The target was a cupin from Enterobacteriaceae.

Target sequence: MEINSVYRIAAGLEQVWQSRVLGAVGNSAIKVIKMGGEGIAAEAHDDFDELLLVLEGALPLVIDGRRFNLAAGDYCFVPKGAVHHVPAGSFGTLLLVDIRDAPLD

Starting nanobody (VHH) binder, numbered sequentially along the chain: QVQLQESGGGLVQAGGSLRLSCAASGNIFSLGASGWYRQAPGKEREFVAAIMILGYTNYADSVKGRFTISRDNAKNTVYLQMNSLKPEDTAVYYCASGNNRYWGQGTQVTVSS

Predicted complex (target, then binder):
């Protein structure tokens, strides 16, 4: 068993908006993202829902045309199929929970 | 009660430099991300730069390479060094800290051509 710092892992990431897998719980993958830059162009994930939880900083987020501003401690679910994007101005550390790539038990 | 106070604004010619300071009444810069936002007349407040608890930084693309954010935890102060200033940098600059929980009153930066 190892104890790790999500903040140190995020600080060490070279690219914004590139996820790093921290581990898995059942069928869910737990990931960290360093936010920043121009954000993310509009996309949708047809096959899975995802949880976004801001650990540090701020996340401007548009889901199905509605603007949300998440601060540290805020979370939201992005349902599968929902069109979402991140405008410029995000920063900090984002925790992401979505589906595992590994085969089910 | 936490207070943030900006200073260092003023009038400067294009191509010039200014250094903004944001002083806190307590040791809050180690407890959450801190940063700078700006607002020009008739426009929405926009992100400029942030510094995280562990010290890495993020910048808006419009200021990358020209602005530098830094922090001095011993002085409870965050700085924004602004170089190669342009007229479009004219705005009121606001300091934010505690992951945008606390905001200063703003300092005017005016860049003349």
């Amino acid at each position: 068993m190892e104890i790790n710092s999500v903040y140190r892992i995020a600080a060490g990431l070279e690219q914004v908006w590139q996820s790093r897998v921290l581990g898995a719980v059942g069928n869910s993958a737990i990931k960290v993202i360093k936010m920043g830059g121009e954000g993310i162009a509009a996309e949708a994930h047809d096959d899975f829902d995802e949880l976004l939880l801001v650990l540090e900083g701020a996340l401007p987020l548009v889901i199905d045309g509605r603007r949300f501003n998440l601060a540290a401690g805020d979370y939201c679910f992005v349902p599968k199929g929902a069109v979402h994007h991140v405008p410029a101005g995000s920063f900090g550390t984002l925790l992401l929970v979505d589906i595992r790539d590994a085969p089910l038990d | 009660q936490v207070q943030l106070q900006e200073s260092g604004g003023g009038l400067v010619q294009a191509g010039g430099s200014l250094r903004l300071s944001c002083a806190a009444s307590g040791n809050i810069f180690s407890l959450g991300a801190s940063g700078w936002y700006r607002q020009a007349p008739g426009k929405e407040r926009e992100f400029v730069a942030a510094i995280m608890i562990l010290g890495y930084t993020n910048y808006a693309d419009s200021v990358k390479g020209r602005f530098t954010i830094s922090r001095d935890n011993a002085k409870n102060t965050v700085y924004l060094q602004m170089n190669s200033l342009k007229p479009e940098d004219t705005a009121v600059y606001y300091c934010a800290s505690g992951n945008n929980r606390y905001w200063g009153q703003g300092t005017q930066v005016t860049v003349s051509s």

All structures and outcomes described here came from computational prediction, and no affinity was measured.

## Mutant 1: G32D/A50P

The model predicted impaired binding for G32D/A50P. In the parent, binder G32 in CDR1 had no stable target contact, while A50 in CDR2 rested against target loop residue F91. The mutant could not be placed with confidence, and the loss could not be assigned to either substitution. The starting design remained the parent.

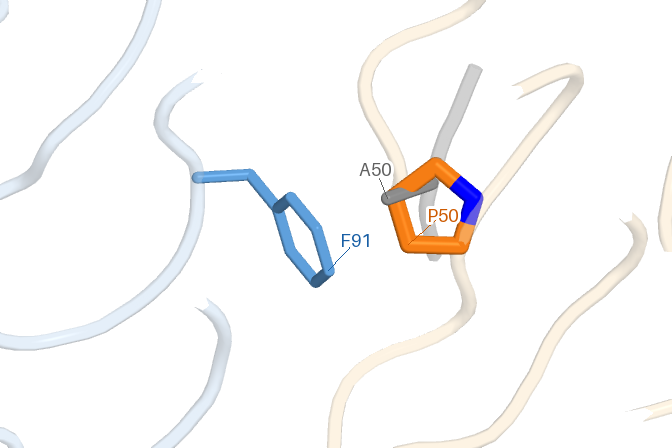
Close-up of A50P beside target F91, with the old side chain in gray, the new one in orange and the target in blue. Here and below, any dashes link polar atoms that lie close in one sampled model; a bond that most other predictions lack is treated as absent in the text.

## Mutant 2: A50V

Predicted binding worsened with A50V. Binder A50 had presented only a methyl group to target F91, and with valine no reliable complex was obtained. The branched side chain, although also hydrophobic, may have fitted poorly against the aromatic ring.

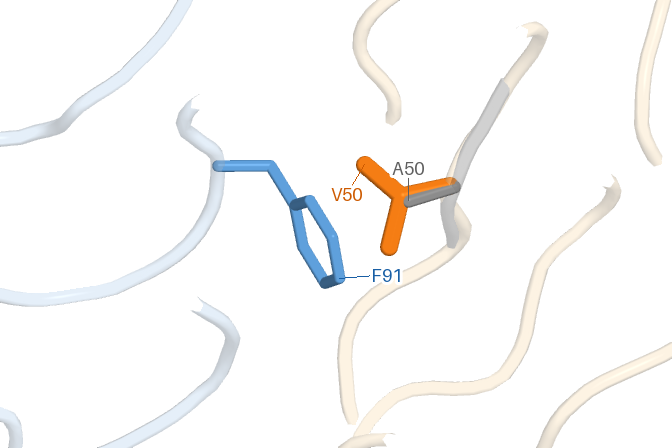
A50V near target F91, with the mutant superimposed on the parent's pose.

## Mutant 3: A33Y

In the predictions, A33Y looked like a step backward. Binder A33 in CDR1 had touched both E56, on a target strand, and F91. The mutant had no well-defined binding mode, suggesting that the space between these residues suited alanine better than a larger side chain.

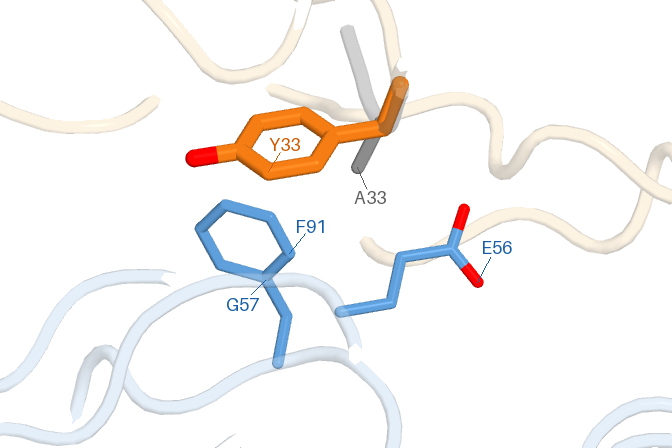
A33Y with target E56, G57 and F91.

## Mutant 4: I53K

Relative to the parent, I53K was predicted to bind better. Binder I53 in CDR2 had lain against target E56 and hydrogen-bonded to it through the backbone. Lysine kept both interactions and also reached Y7 on the target helix. Elsewhere, binder N99 gained contact with E56, while binder Y56 lost its hydrogen bond to target T93.

The long lysine chain plausibly helped by spanning Y7 and E56. Its positive charge may also have suited the nearby glutamate, although no salt bridge was seen. This mutant became the parent.

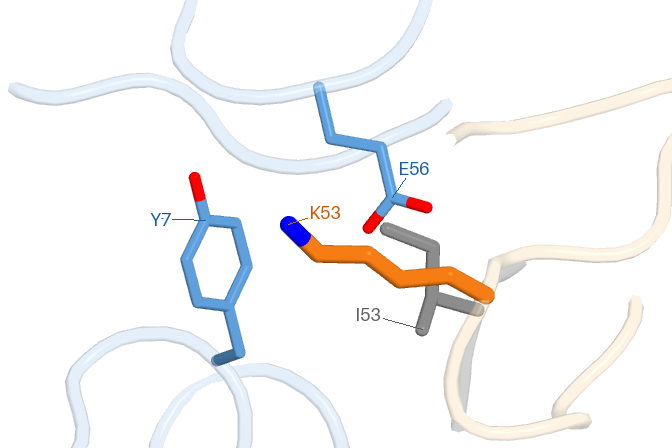
I53K with target Y7 and E56.

## Mutant 5: Y56S

Modelling of Y56S indicated impaired binding. The ring of binder Y56 in CDR2 had packed against target A11 in the helix and K34 on a strand. Serine made no persistent contact, and binder A33 also lost touch with target F91. Serine retained a hydroxyl but was presumably too short to cover the same surface.

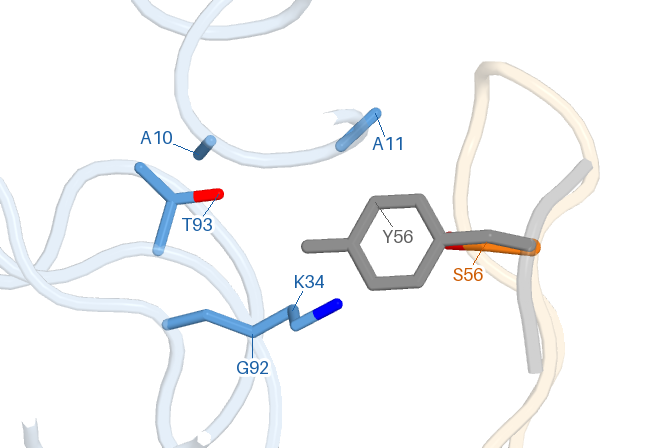
Y56S with target A10, A11, K34, G92 and T93.

## Mutant 6: N99K

Computed binding declined with N99K. Binder N99 in CDR3 had contacted target E56 and A72 and hydrogen-bonded to the backbone of G57. Lysine kept only the A72 contact, and binder K53 no longer packed against target Y7 or E56.

Binder R101 gained a contact with target A71 and a salt bridge to D74, but these evidently did not compensate. The short asparagine amide appeared better matched to the G57 backbone.

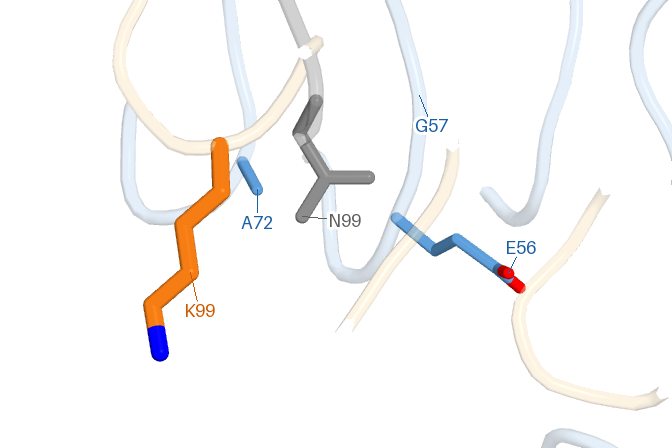
N99K with target E56, G57 and A72.

## Mutant 7: L31D

The L31D mutant looked like an improvement in the model. Neither leucine nor aspartate at this CDR1 position engaged the target consistently, and the only new contact was between binder N99 and target G57. The contacts did not readily explain the gain, which may have been indirect. L31D was carried forward, giving the parent L31D/I53K.

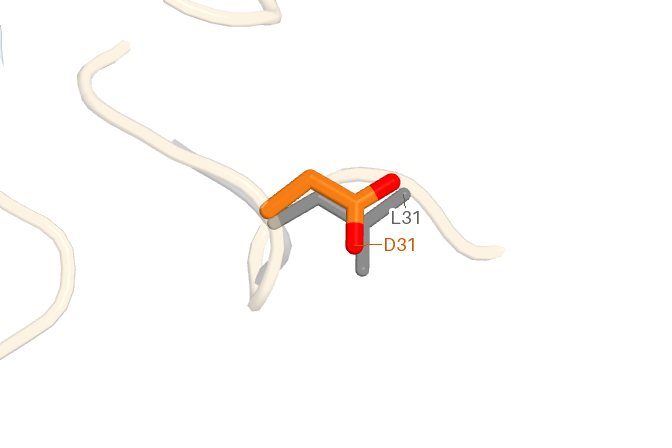
Close-up of L31D, with no target residue near enough to be drawn.

## Mutant 8: A33V

Compared with the parent, A33V was expected to bind far worse. The contacts of binder A33 with target E56 and F91 gave way to an uncertain pose. Together with A33Y, this suggested that even a modest increase in bulk was unfavorable here.

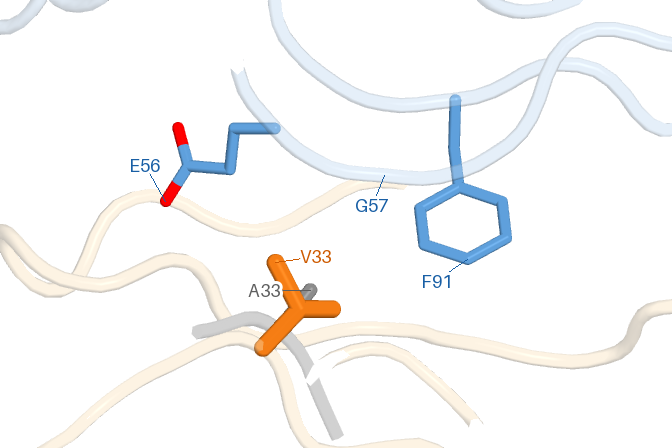
A33V with target E56, G57 and F91.

## Mutant 9: G32M

The prediction for G32M was weaker binding. Binder G32 had only grazed target E56, and methionine found no lasting contact despite its length. Framework residue D61 of the binder also lost contact with target E38. These small changes left the result largely unexplained, though CDR1 may have benefited from the backbone freedom of glycine.

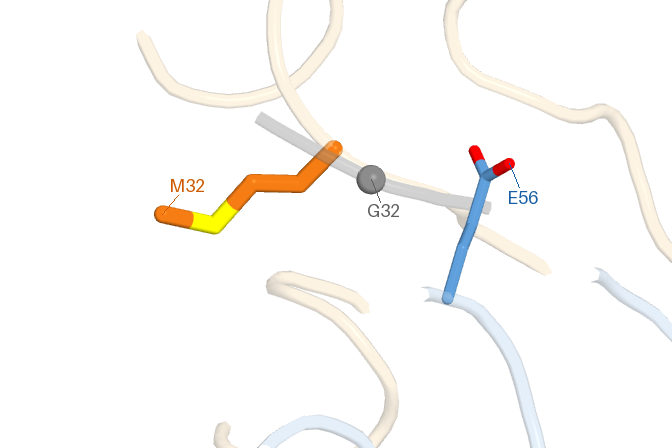
G32M beside target E56.

## Mutant 10: N99P

Modelled binding worsened with N99P. Binder N99 had touched target E56, G57 and A72, whereas proline retained only A72 and had no side-chain amide to bond with the G57 backbone. Binder K53 stopped packing against target E56 and binder D61 against target E38, although binder Y37 gained contact with F91. As with lysine, the decline accompanied loss of the G57 hydrogen bond.

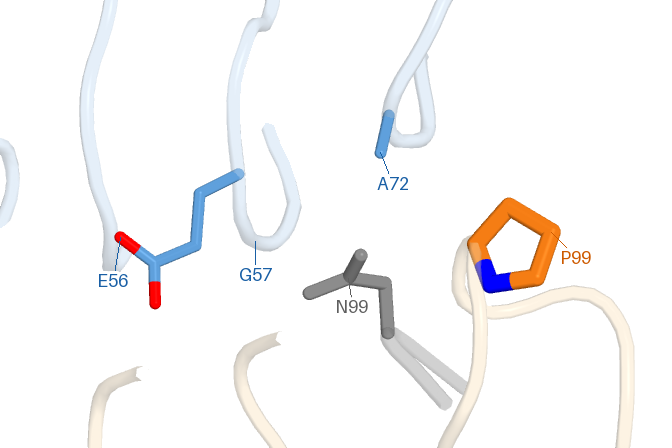
N99P with target E56, G57 and A72.

## Mutant 11: A50S/Y56M

A50S/Y56M looked like a large step backward in the predictions. Binder A50 had contacted target F91, and binder Y56 had covered target A11 and K34. No dependable pose emerged for the mutant. A polar hydroxyl beside F91 and the loss of the flat tyrosine ring were both possible causes, but their effects could not be separated.

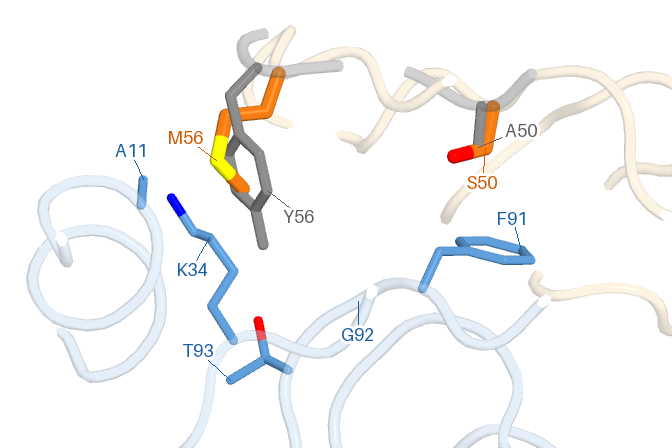
A50S/Y56M with target A11, K34, F91, G92 and T93.

## Mutant 12: M52K/N58L

Relative to the parent, M52K/N58L was predicted to bind much more weakly. In CDR2, binder M52 had lain against target E56, F91 and G92, and binder N58 against F91. The mutant could not be positioned reliably. Lysine may have brought a charge into a site suited to nonpolar packing, or leucine may have fitted poorly beside the loop; neither was tested alone.

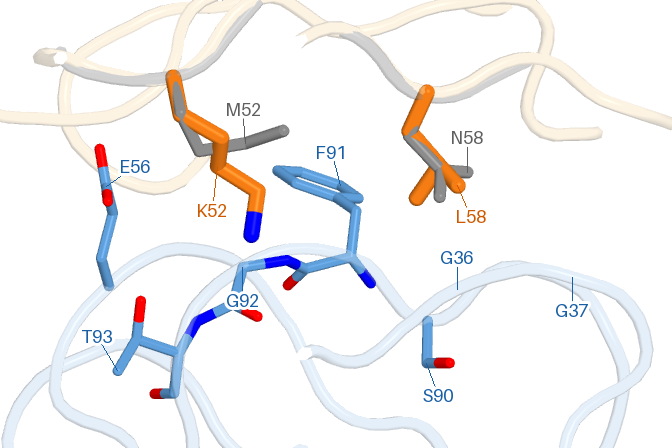
M52K/N58L superimposed on the parent's pose, with target residues including E56, S90, F91 and G92.

## Mutant 13: N58S/N100L

The model predicted improved binding for N58S/N100L. Binder N58 had packed against target F91, whereas the smaller serine only brushed G36, S90 and F91. In CDR3, binder N100 had made glancing contact with target A58 and F91, and leucine now packed against F91. Binder N99 lost its packing contact with target G57 but kept the hydrogen bond.

A hydrophobic side chain at 100 was a reasonable match for the phenyl ring, and serine may have left more room at 58, but neither could be credited individually. Both were retained, making L31D/I53K/N58S/N100L the parent.

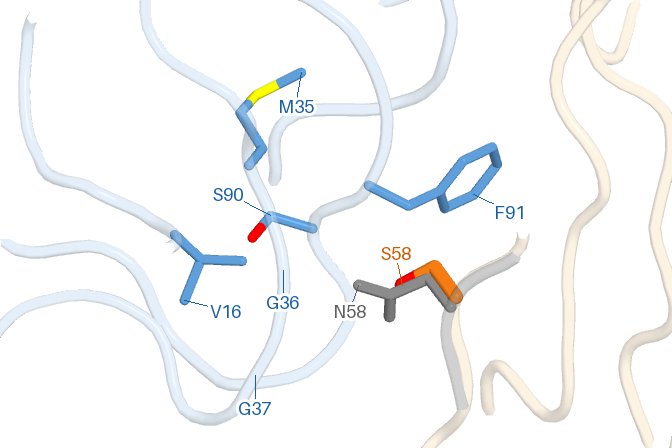
N58S with target residues including M35, G36, S90 and F91.

## Mutant 14: L54K

Predicted binding fell with L54K. Binder L54 in CDR2 had rested on Y7 and R8 of the target helix. Lysine kept Y7 but exchanged R8 for A11. A neutral, nonpolar side chain probably suited the tyrosine ring and the aliphatic part of the arginine better, and a positive charge near R8 may have been unfavorable.

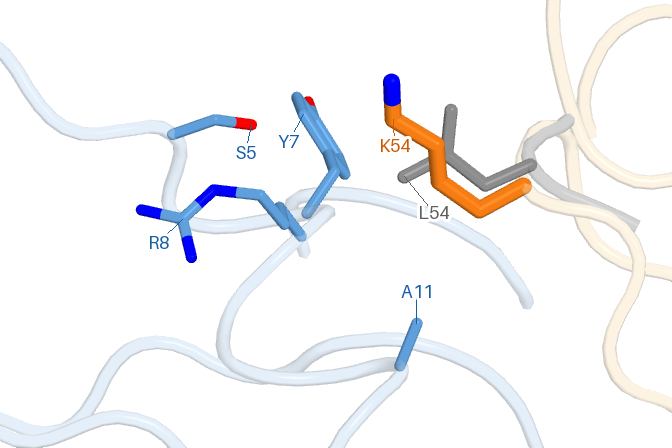
L54K with target S5, Y7, R8 and A11.

## Mutant 15: A33V/N99S

By prediction, A33V/N99S was a major setback. Binder V33 still touched target E56 and F91 but lacked the backbone hydrogen bond that A33 made to E56 in this parent. Binder S99 lost both the E56 contact and the hydrogen bond to G57, and only skimmed target A71 and A72. Binder K53 also lost contact with target Y7.

New hydrogen bonds from binder Y56 to target T93 and the G92 backbone did not rescue the mutant. A33V alone had been strongly unfavorable in an earlier parent, so the added cost of N99S was uncertain.

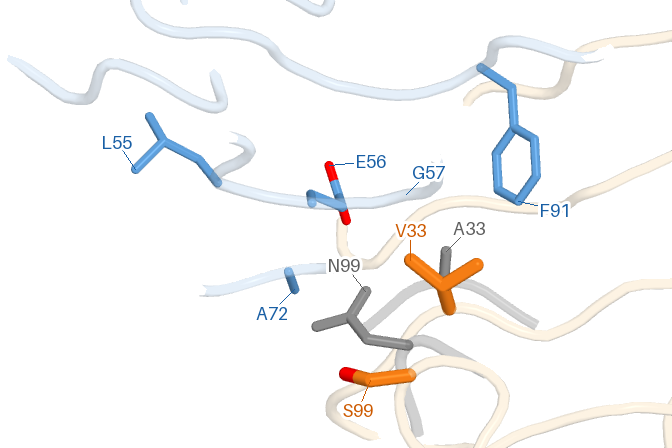
A33V/N99S with target L55, E56, G57, A72 and F91.

## Mutant 16: Y56S

Against the current parent, Y56S was expected to bind worse. Serine again failed to replace the packing of binder Y56 on target A11 and K34, and this time binder N99 lost its hydrogen bond to target G57. The same outcome in different parents supported a role for the tyrosine ring.

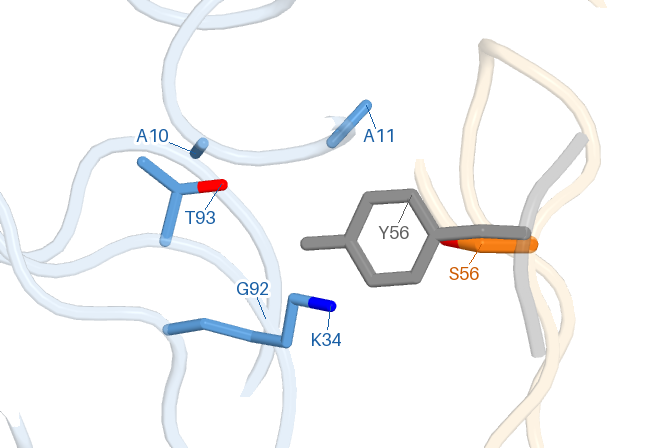
Y56S in the later parent, with target A10, A11, K34, G92 and T93.

## Mutant 17: S58K

Modelling of S58K indicated severely impaired binding. Binder S58 had lightly touched target G36, S90 and F91, whereas lysine packed against K34 and F91. Contacts of binder D61 with target E38 and binder N99 with target E56 were lost. Closer contact was therefore no benefit here, perhaps because the long side chain crowded the site and placed its positive charge near target K34.

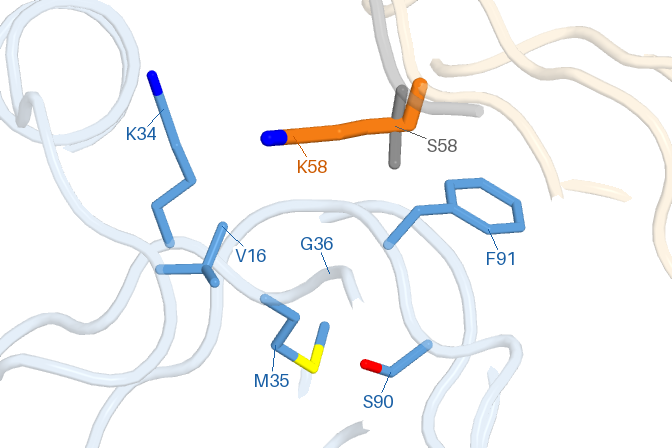
S58K with target residues including K34, G36, S90 and F91.

## Mutant 18: L54K/Y56M

Computed binding worsened sharply with L54K/Y56M. Binder L54 had contacted target Y7 and R8, and binder Y56 had contacted A11 and K34; the mutant had no trustworthy pose. Since L54K alone had caused a smaller decline in the same parent, Y56M appeared to add to the loss, possibly by further weakening the hold on the helix.

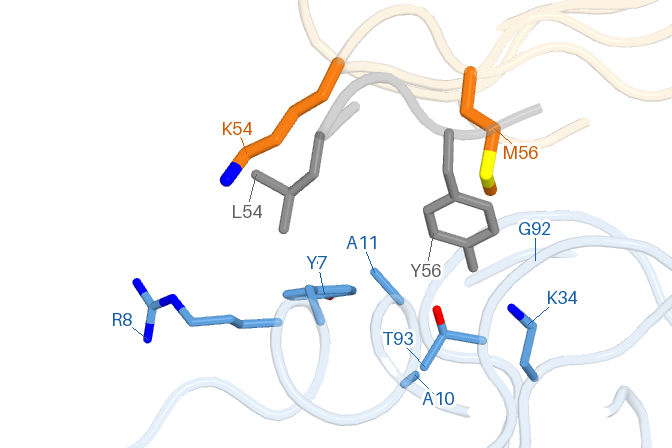
L54K/Y56M with target residues including Y7, R8, A11 and K34.

## Mutant 19: A50S/L54N

The A50S/L54N mutant looked far weaker than the parent in the model. Polar side chains replaced binder A50, which had touched target F91, and binder L54, which had touched target Y7 and R8. The resulting pose was uncertain. Loss of nonpolar packing was a plausible cause, but neither substitution was isolated.

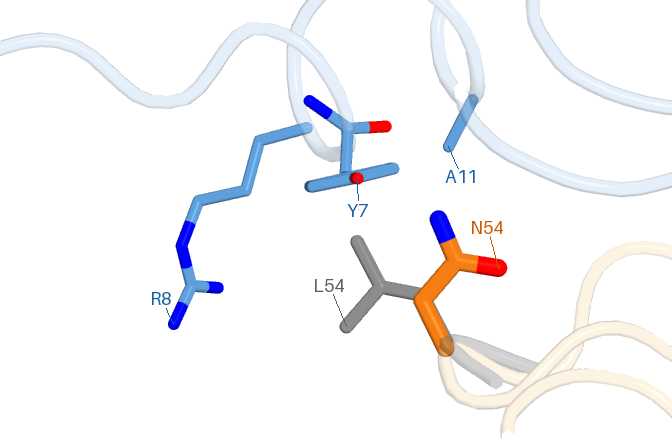
L54N superimposed on the parent's pose, with target Y7, R8 and A11.

## Final design and target preferences

The best design was L31D/I53K/N58S/N100L. It had a confidently modelled interface and was predicted to bind far better than the starting nanobody.

Final sequence: QVQLQESGGGLVQAGGSLRLSCAASGNIFSDGASGWYRQAPGKEREFVAAIMKLGYTSYADSVKGRFTISRDNAKNTVYLQMNSLKPEDTAVYYCASGNLRYWGQGTQVTVSS

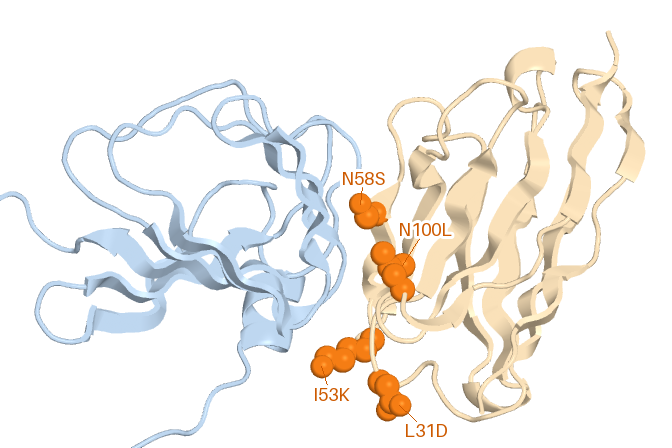
The whole final complex, with the target in pale blue, the binder in pale orange and side chains that differ from the start as orange spheres.

The predictions favored close, largely nonpolar packing around target F91, supplied by binder A33, F47, A50, M52 and L100. Alanine was preferred to every alternative tried at 33 and 50. Beside this patch, target E56 formed hydrogen bonds with the backbone of binder A33 and K53, and the target G57 backbone paired with the amide of binder N99.

Along the target helix, the predictions favored a long lysine at binder position 53 reaching Y7, a nonpolar leucine at 54 against Y7 and R8, and an aromatic ring at 56 spanning A11 and the strand residue K34. Serine at 58 and leucine at 100 were favored as a pair, and aspartate at 31 was favored without a direct contact.

The predictions argued against added bulk at binder positions 32, 33 and 50, removal of the ring at 56, and replacement of N99. Positive charge depended on location: lysine was favored at 53, near target E56, but disfavored at 54 and 58, near target R8 and K34, and at 99, where it replaced the amide that bonded to G57.